The target is UPF0102 protein AB57_1130 from Acinetobacter baumannii.

Target sequence: MLVAQQLGQWAEQTALKLLKEQNYEWVASNYHSRRGEVDLIVKRGNELIFVEVKARGQGNYGQACEMVTLSKQKKIIKTAMRFLQRYPSYQDFYCRFDVICFDFPQKIAKTVQQDFSKFHYDLQWIENAFTLD

Starting antibody, heavy and light variable domains, each numbered sequentially along its chain: VH: DVQLQESGPSLVKPSQTLSLTCSVTGDSKDIIAWSWIRKFPGNRLEYMGFVQDTGTTFYNPSLKSRISITRDTSKNQYYLDLNSVTTEDTATYYCANGNLDYWGQGTLVTVSA VL: DIVLTQSPATLSVTPGNSVSLSCRASQSVSKSLHWYQQKSHESPRLLIKYASTRLSGIPSRFSGSGSGTDFTLSINSVETEDFGMYFCQQSFSRNWTFGGGTKLEIK

Here is the predicted structure of the unmutated complex.
């Protein structure tokens, strides 16, 4: 398994744990359609959250986690709308789009170690990172 | 309400593939993921994995080289395949939804020569 | 994997008395801990989700408490229909795990 793929899997699992610590319940992972994909879907009470998870190393450390591009936002929104068509009881939920970003200051080179939690990283959780309107 | 029913063989020989079907009836419109769980003699429960309607899966790492969980959306059926079984795979097998709110009745599978 | 240790393994009680069942996690599972009842020849039944939220239709004599690593299922005034196995289960980490169970039996 490639290091980049391992980092992405770790970031997604870690983001889900952070969300569960805030009493969010897991709904779906890697929900995709022909138009795009959403990394995590979670709920709490009457809130439904579509989450984009990002993990990056080197080059951008210390900067704010970059905004999701307008093109990516459109893909996420289209996938969220297909989710709501497929599972209509969620249509009454208050929906939002969040970004959770893990920013590693050191190079994530080829390493045999698979526990990224032992590296220093900065975490940013951006609620309502973009909206439908 | 949702009803789940497991079906498949009750006896499987060692080294063969154990194949089970979960048939779902009733109102399943809000159920996104489907799980398999097994209970060994002695009351130990083991979570085996899930499949989502889009095909995304998670498998228990202890089973990952042997397990496959798939779905046929047109039939509202979910499938468990467990390869290369041994007598240690003798258990009662349950299907359930992703949150484990709804469980099937369970089916005992014995692995014996 | 997160190990869930349930104690006691067997609990004998006279109907009408109250009991507490323990579940201890090897690391924090926050509130992502759930309780199931399984009677003989039946499938498991979810009683309490997220440590303390009782499902609709579950009698009020069942209650759950705890967070992190230590969790308790309490049954006030045990009734004869309550005898059977009780399991805890964590959904915090993707490799979900169950406890070994507590058998509640008539004294």
């Amino acid at each position: 398994m490639l290091v980049a793929q391992q980092l992405g899997q770790w970031a997604e699992q870690t983001a889900l744990k952070l969300l569960k610590e805030q009493n969010y319940e897991w709904v779906a992972s890697n929900y995709h359609s022909r138009r795009g994909e959403v990394d995590l879907i979670v709920k709490r009470g009457n809130e439904l959250i579509f989450v984009e998870v990002k993990a990056r190393g080197q080059g951008n450390y210390g900067q704010a986690c970059e905004m999701v591009t307008l093109s990516k936002q459109k893909k996420i929104i289209k996938t969220a709308m297909r989710f709501l068509q497929r599972y209509p009881s969620y249509q009454d939920f208050y929906c939002r789009f969040d970004v959770i970003c893990f920013d590693f200051p050191q190079k994530i080179a080829k390493t045999v170690q698979q526990d990224f939690s032992k590296f220093h990283y900065d975490l940013q959780w951006i609620e309502n990172a973009f909206t439908l309107d | 309400d949702v009803q789940l029913q497991e079906s498949g063989p009750s006896l499987v020989k060692p080294s063969q593939t154990l194949s089970l079907t979960c048939s779902v009836t009733g109102d399943s419109k809000d159920i996104i993921a489907w799980s398999w769980i097994r209970k060994f003699p002695g009351n130990r429960l083991e979570y085996m994995g899930f499949v989502q309607d889009t095909g995304t899966t998670f498998y228990n790492p202890s089973l990952k080289s042997r397990i496959s969980i798939t779905r046929d959306t047109s039939k509202n059926q979910y499938y468990l395949d467990l390869n290369s079984v041994t007598t240690e795979d003798t258990a009662t097998y349950y299907c359930a939804n992703g949150n484990l709110d709804y469980w099937g009745q369970g089916t005992l599978v014995t692995v014996s020569a | 994997d997160i190990v869930l240790t349930q104690s006691p393994a067997t609990l004998s009680v006279t109907p009408g008395n109250s009991v507490s069942l323990s579940c201890r996690a090897s690391q924090s599972v926050s509130k992502s801990l759930h309780w199931y009842q399984q009677k003989s020849h039946e499938s498991p039944r979810l009683l309490i989700k997220y440590a303390s939220t009782r499902l609709s239709g579950i009698p009020s004599r069942f209650s759950g408490s705890g967070s992190g690593t230590d969790f308790t299922l309490s049954i006030n005034s045990v009734e004869t229909e309550d005898f059977g196995m009780y399991f805890c289960q964590q959904s915090f980490s993707r490799n979900w795990t169950f406890g070994g169970g507590t058998k509640l039996e008539i004294k």

Every structure and every outcome below was computed, not measured in a laboratory.

## Heavy N99E with light F92W

The mutant carrying heavy N99E and light F92W came out ahead of the starting design in the prediction, so both edits were carried forward. Heavy Asn99, in CDR-H3, had made only slight contact with target Trp26. Glu99 was modelled in a salt bridge with target Lys43, though it also sat near target Glu25, another negative charge. In CDR-L3, light Trp92 kept the contacts Phe92 had made with target Lys17, Lys20 and Glu21, while light Ser30 lost its contact with Glu21. The new salt bridge may have helped, but the edits came together and neither can be given the credit.

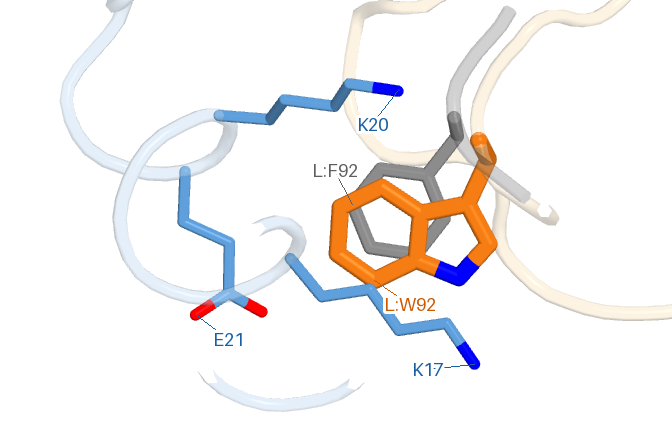
Light F92W, with the old side chain in gray, the new one in orange and target residues Lys17, Lys20 and Glu21 in blue. Here and below, any dashes link polar atoms that lie close in one sampled model; some don't hold up in repeat predictions, and the text doesn't count them.

## Heavy D30T with heavy I32L

With heavy D30T and I32L, both in CDR-H1, the mutant came out behind in the prediction, and the current lead stayed as it was. Heavy Asp30 had hydrogen bonded to target Ser89, through both its side chain and its backbone. Thr30 kept only a faint contact there. Heavy Leu32 still rested against target Phe83 and Tyr87 and even added Val27. The lost hydrogen bonds are the likelier cause, since Leu32 gave up no contact, but the pair was never separated.

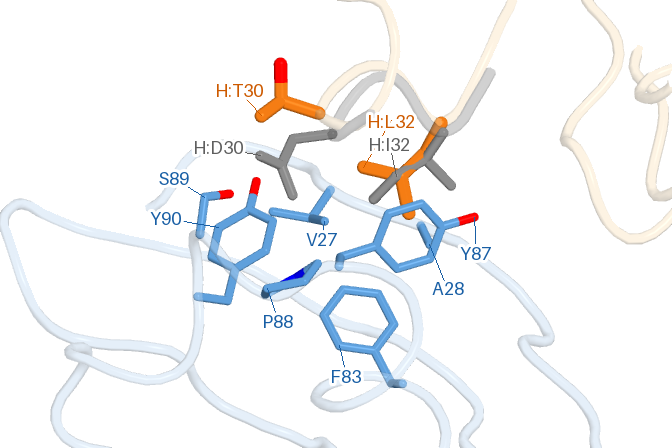
Heavy I32L and D30T near target residues Val27, Phe83, Tyr87 and Ser89.

## Light S93D

Light S93D was tried alone, and this mutant came out ahead in the prediction; the edit joined the current lead. Light Ser93, in CDR-L3, had only brushed against target Lys17. Asp93 formed a salt bridge with it. Serine is polar but uncharged, whereas aspartate brings a negative charge to a positively charged lysine, which probably explains the gain. With no other edit in play, this result belongs to position 93.

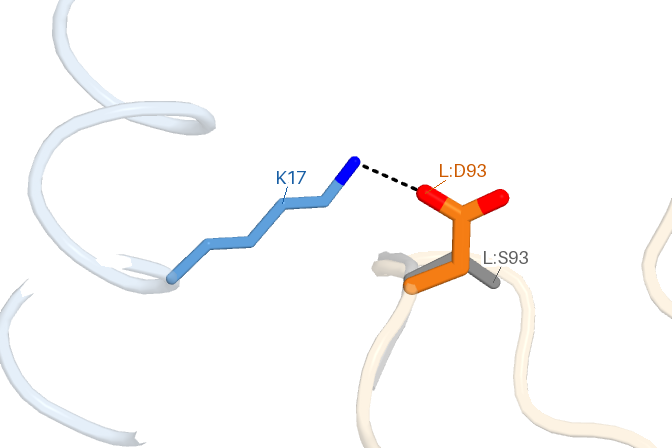
Light S93D beside target residue Lys17.

## Heavy D53E with light W92F

The mutant with heavy D53E and light W92F came out level with the current lead in the prediction, and neither edit was kept. Heavy Glu53, in CDR-H2, held the same salt bridge with target Arg86 and the same hydrogen bond to target Tyr87 as Asp53 had. Light Phe92 likewise touched Lys17, Lys20 and Glu21 just as Trp92 had. Both swaps preserved the character of the side chain, acidic for acidic and aromatic for aromatic, which may be why little changed. The salt bridge from light Asp93 to Lys17 did disappear from the model, without a visible penalty.

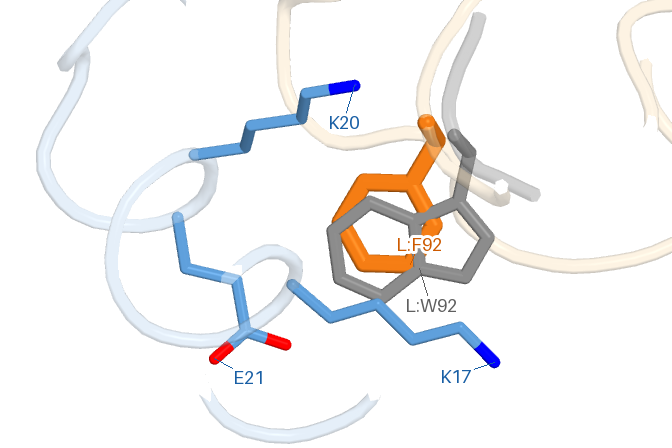
Light W92F against target residues Lys17, Lys20 and Glu21.

## Heavy D53L

Heavy D53L, a single edit, came out far behind in the prediction and was dropped. In the current lead, heavy Asp53 paired with target Arg86 and hydrogen bonded to target Tyr87. The model could not settle on a reliable placement for Leu53, so no replacement contacts can be described. Leucine has neither charge nor a polar group in its side chain, so it could not replace the salt bridge. That probably accounts for much of the drop, and it fits the level result when glutamate stood here.

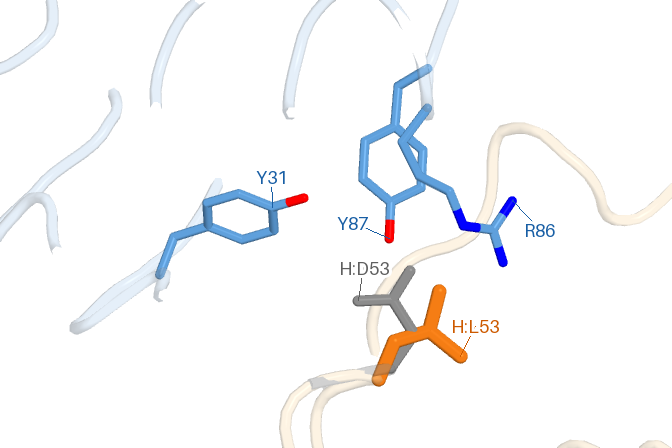
Heavy D53L near target residues Tyr31, Arg86 and Tyr87.

## Heavy F50I with light W92E

Combining heavy F50I and light W92E gave a mutant that came out far behind in the prediction, leaving the current lead unchanged. Heavy Phe50, in CDR-H2, had lain against target Trp26, and light Trp92 against Lys17, Lys20 and Glu21. Neither new side chain was placed with confidence. Isoleucine is not aromatic, and glutamate trades a large aromatic surface for a charge that would repel Glu21, even if it might suit the lysines. Either change could have done the damage, and the trial does not say which.

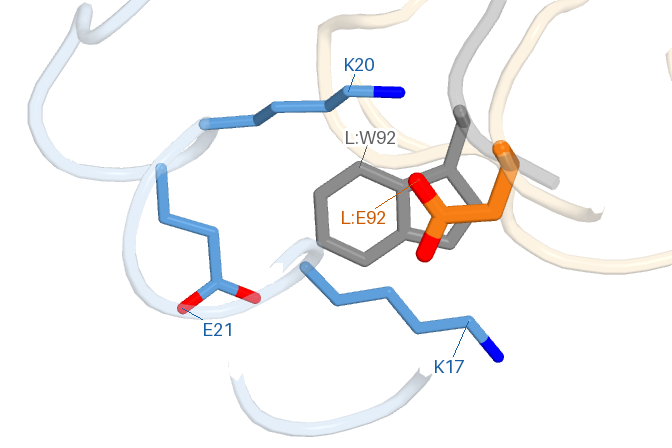
Light W92E at the position facing target residues Lys17, Lys20 and Glu21.

## Heavy E99V with light R94H

A mutant with heavy E99V and light R94H came out level in the prediction, so the current lead was retained. Heavy Glu99 had been close to target Glu25, and Val99 made no lasting contact with the target. Light Arg94 had none in this model of the lead, whereas His94 rested against target Trp26. Light Asp93 lost its salt bridge with Lys17. Gains and losses may have offset each other, but the result does at least suggest that glutamate at heavy 99 is not indispensable.

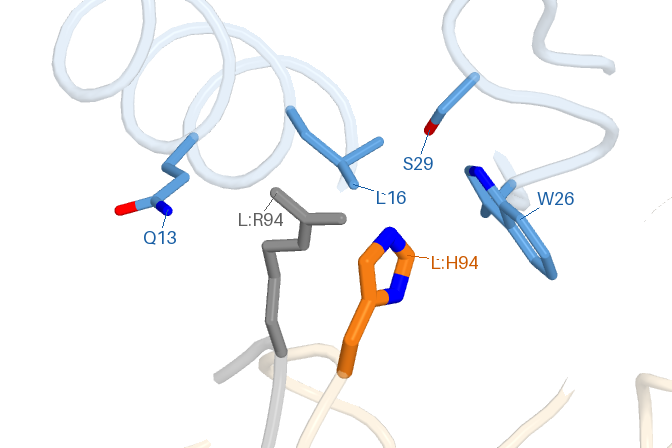
Light R94H near target residues Gln13, Leu16, Trp26 and Ser29.

## Light S32V with light S91T

Light S32V and S91T together produced a mutant that came out ahead in the prediction, and both became part of the current lead. Light Ser32, in CDR-L1, had made slight contact with target Lys20; Val32 settled more fully against it. Thr91 kept the hydrogen bond that Ser91 had made to Lys20 through its backbone. Nearby, light Lys31 gained a hydrogen bond to target Asn23, Lys49 pressed against Glu25 and Tyr50 against Lys20, while Trp92 lost its contact with Lys20. Valine's larger side chain may have helped fill the space beside Lys20, though the two edits were not tested apart.

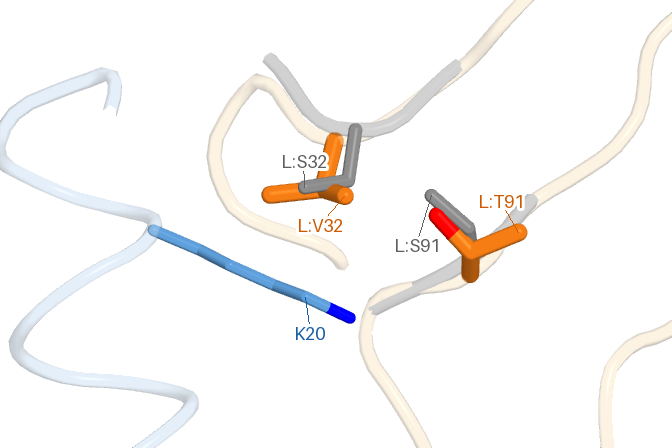
Light S91T and S32V around target residue Lys20.

## Heavy I32V with heavy Q52W

The mutant bearing heavy I32V and Q52W came out far behind in the prediction, and neither edit survived. Heavy Ile32 had nestled against target Phe83 and Tyr87. Heavy Gln52, in CDR-H2, had touched target Ala28 and used its side chain to hydrogen bond to the backbone of Ser29. Neither replacement had a trustworthy position in the model. Tryptophan is much bulkier than glutamine and may not have fitted, but valine's part in the loss cannot be ruled out.

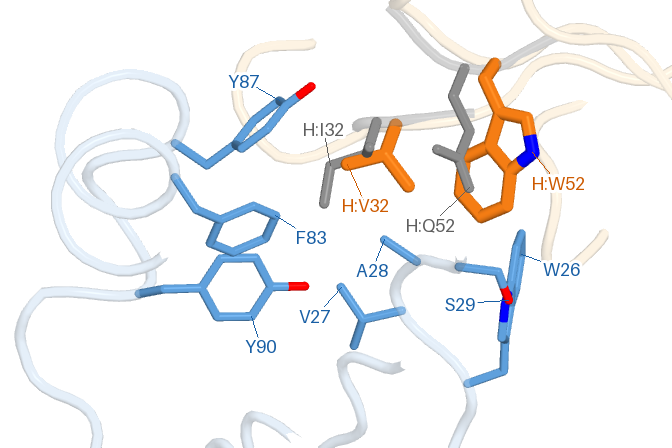
Heavy Q52W and I32V near target residues Ala28, Ser29, Phe83 and Tyr87.

## Light K49P with light W92I

With light K49P and W92I, the mutant came out behind in the prediction, and the current lead stood. Light Lys49, a framework residue, had formed a salt bridge with target Glu25; Pro49 had no lasting contact. Light Ile92 still touched Lys17 but no longer Glu21. Light Lys31 and Tyr50 also lost contacts, including Tyr50's hydrogen bond to the backbone of target Tyr24. Proline carries no charge to pair with Glu25, a plausible reason for the setback, but the isoleucine may have contributed too.

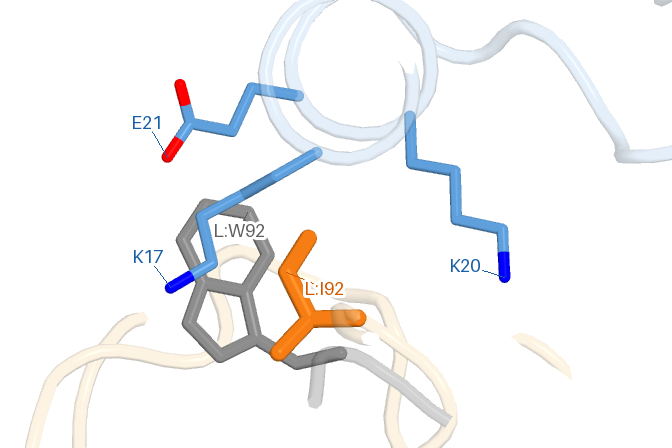
Light W92I beside target residues Lys17, Lys20 and Glu21.

## Heavy I31M with heavy G98N

Heavy I31M and G98N yielded a mutant that came out level in the prediction, and the current lead was left alone. Both positions sat at the edge of the contacts: residue 31 grazed target Tyr87 and residue 98 grazed target Trp26, before and after. Elsewhere, light Trp92 regained Lys20, while heavy Ala33, light Lys49 and light Tyr50 each lost a packing contact. Those shifts had no clear effect on the ranking.

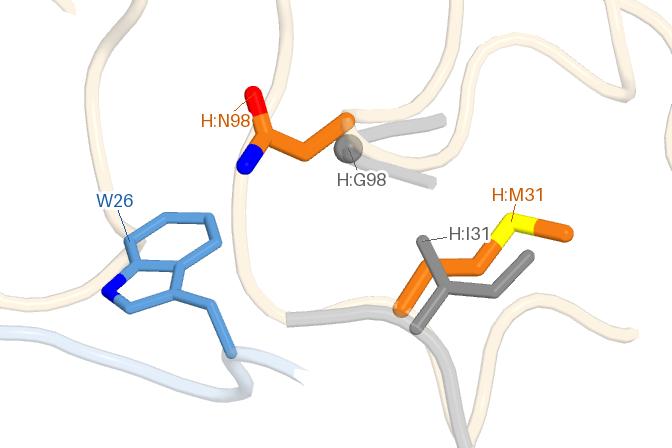
Heavy G98N and I31M, with target residue Trp26 drawn.

## Heavy E99R

Heavy E99R, tested alone, came out far behind in the prediction and was not kept. Glu99 had paired with target Lys43 while sitting close to Glu25. The model gave Arg99 no dependable position. Arginine might have been expected to suit Glu25, but its positive charge would also be repelled by Lys43, which may be the problem. Losing the salt bridge is unlikely to be the whole story, because the mutant with valine here came out level.

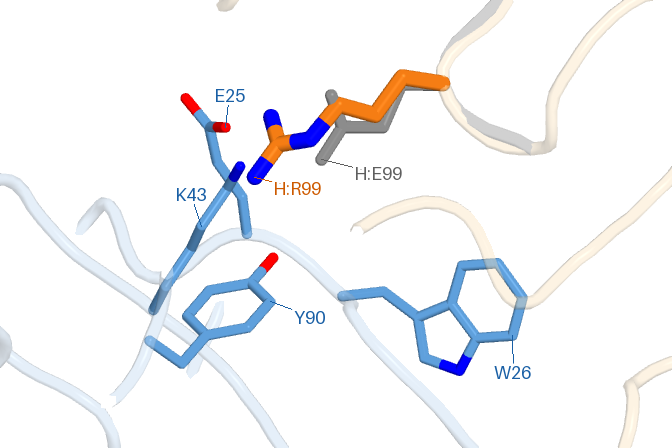
Heavy E99R, laid onto the earlier design's pose, near target residues Glu25, Trp26 and Lys43.

## Light V32T with light T91R

The mutant combining light V32T and T91R came out behind in the prediction, so the lead kept Val32 and Thr91. Light Thr32 still touched target Lys20, and Arg91 kept the backbone hydrogen bond to that lysine. Several hydrogen bonds appeared elsewhere, but light Lys31 lost its bond to Asn23, and Lys49 and Tyr50 lost packing contacts. Arginine puts a second positive charge near Lys20, which may have cost more than the new bonds returned. The pairing leaves that unproven.

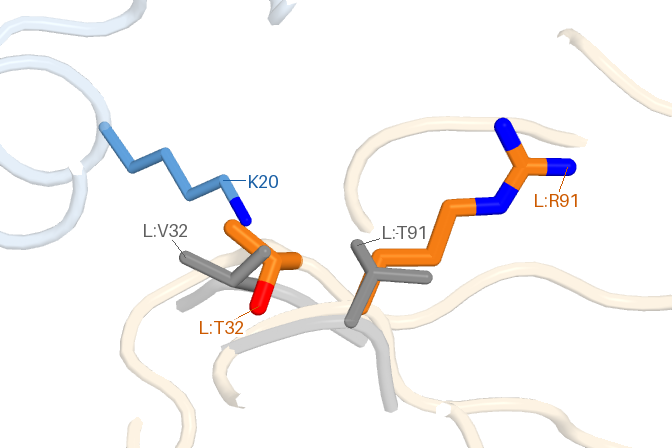
Light V32T and T91R around target residue Lys20.

## Heavy I31M

Heavy I31M on its own came out level in the prediction, and the current lead did not change. Met31 grazed target Tyr87 much as Ile31 had, and light Tyr50 lost its contact with Lys20. Both side chains are hydrophobic and lie at the margin of the interface, so a neutral result is unsurprising.

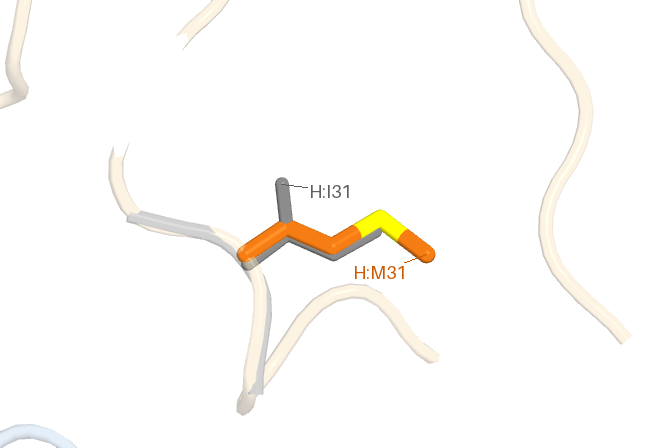
Heavy I31M, with no target residue close enough to be drawn.

## The final design

The best design overall was the lead set by light S32V and S91T. It also carries heavy N99E, light F92W and light S93D, and it came out far ahead of the starting antibody in the prediction.

Final sequence, heavy and light variable domains: VH: DVQLQESGPSLVKPSQTLSLTCSVTGDSKDIIAWSWIRKFPGNRLEYMGFVQDTGTTFYNPSLKSRISITRDTSKNQYYLDLNSVTTEDTATYYCANGELDYWGQGTLVTVSA VL: DIVLTQSPATLSVTPGNSVSLSCRASQSVSKVLHWYQQKSHESPRLLIKYASTRLSGIPSRFSGSGSGTDFTLSINSVETEDFGMYFCQQTWDRNWTFGGGTKLEIK

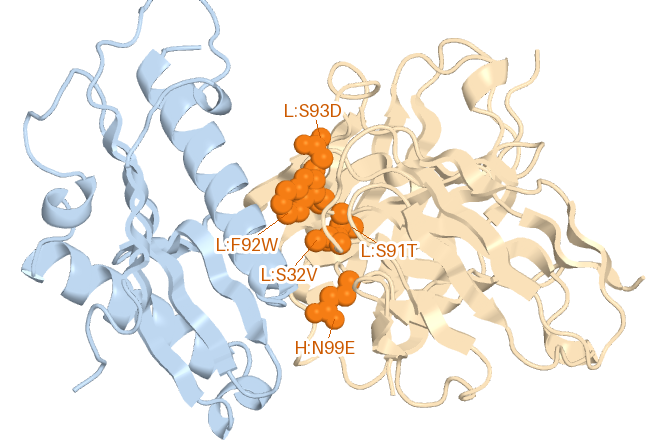
The whole final complex, with the target in pale blue, the binder in pale orange and the side chains that differ from the start as orange spheres.

## What this target wants from a binder

The predictions favor matching the target's charges. Heavy 53 needs an acid facing Arg86: aspartate and glutamate both served, while leucine alone was heavily penalized. Light 93 gained from aspartate opposite Lys17, the cleanest favorable result here. At heavy 99, glutamate can pair with Lys43 and valine appeared tolerable, but arginine is one to avoid.

At light 92, a broad aromatic residue suits the patch formed by Lys17, Lys20 and Glu21. Tryptophan and phenylalanine both held it; isoleucine and glutamate appeared only in losing pairs, so the case against them is suggestive. Beside it, light 91 bonds to Lys20 through its backbone, so a small, neutral side chain is the safer choice, and valine at light 32 seems a good companion. Keeping lysine at light 49, opposite Glu25, also looks wise.

On the heavy chain, Phe50 against Trp26, Ile32 against Phe83 and Tyr87, Gln52 at Ala28 and Ser29, and Asp30 at Ser89 are best left alone, although each was altered only alongside another edit. Heavy 31 offers more freedom, since isoleucine and methionine were predicted to perform alike.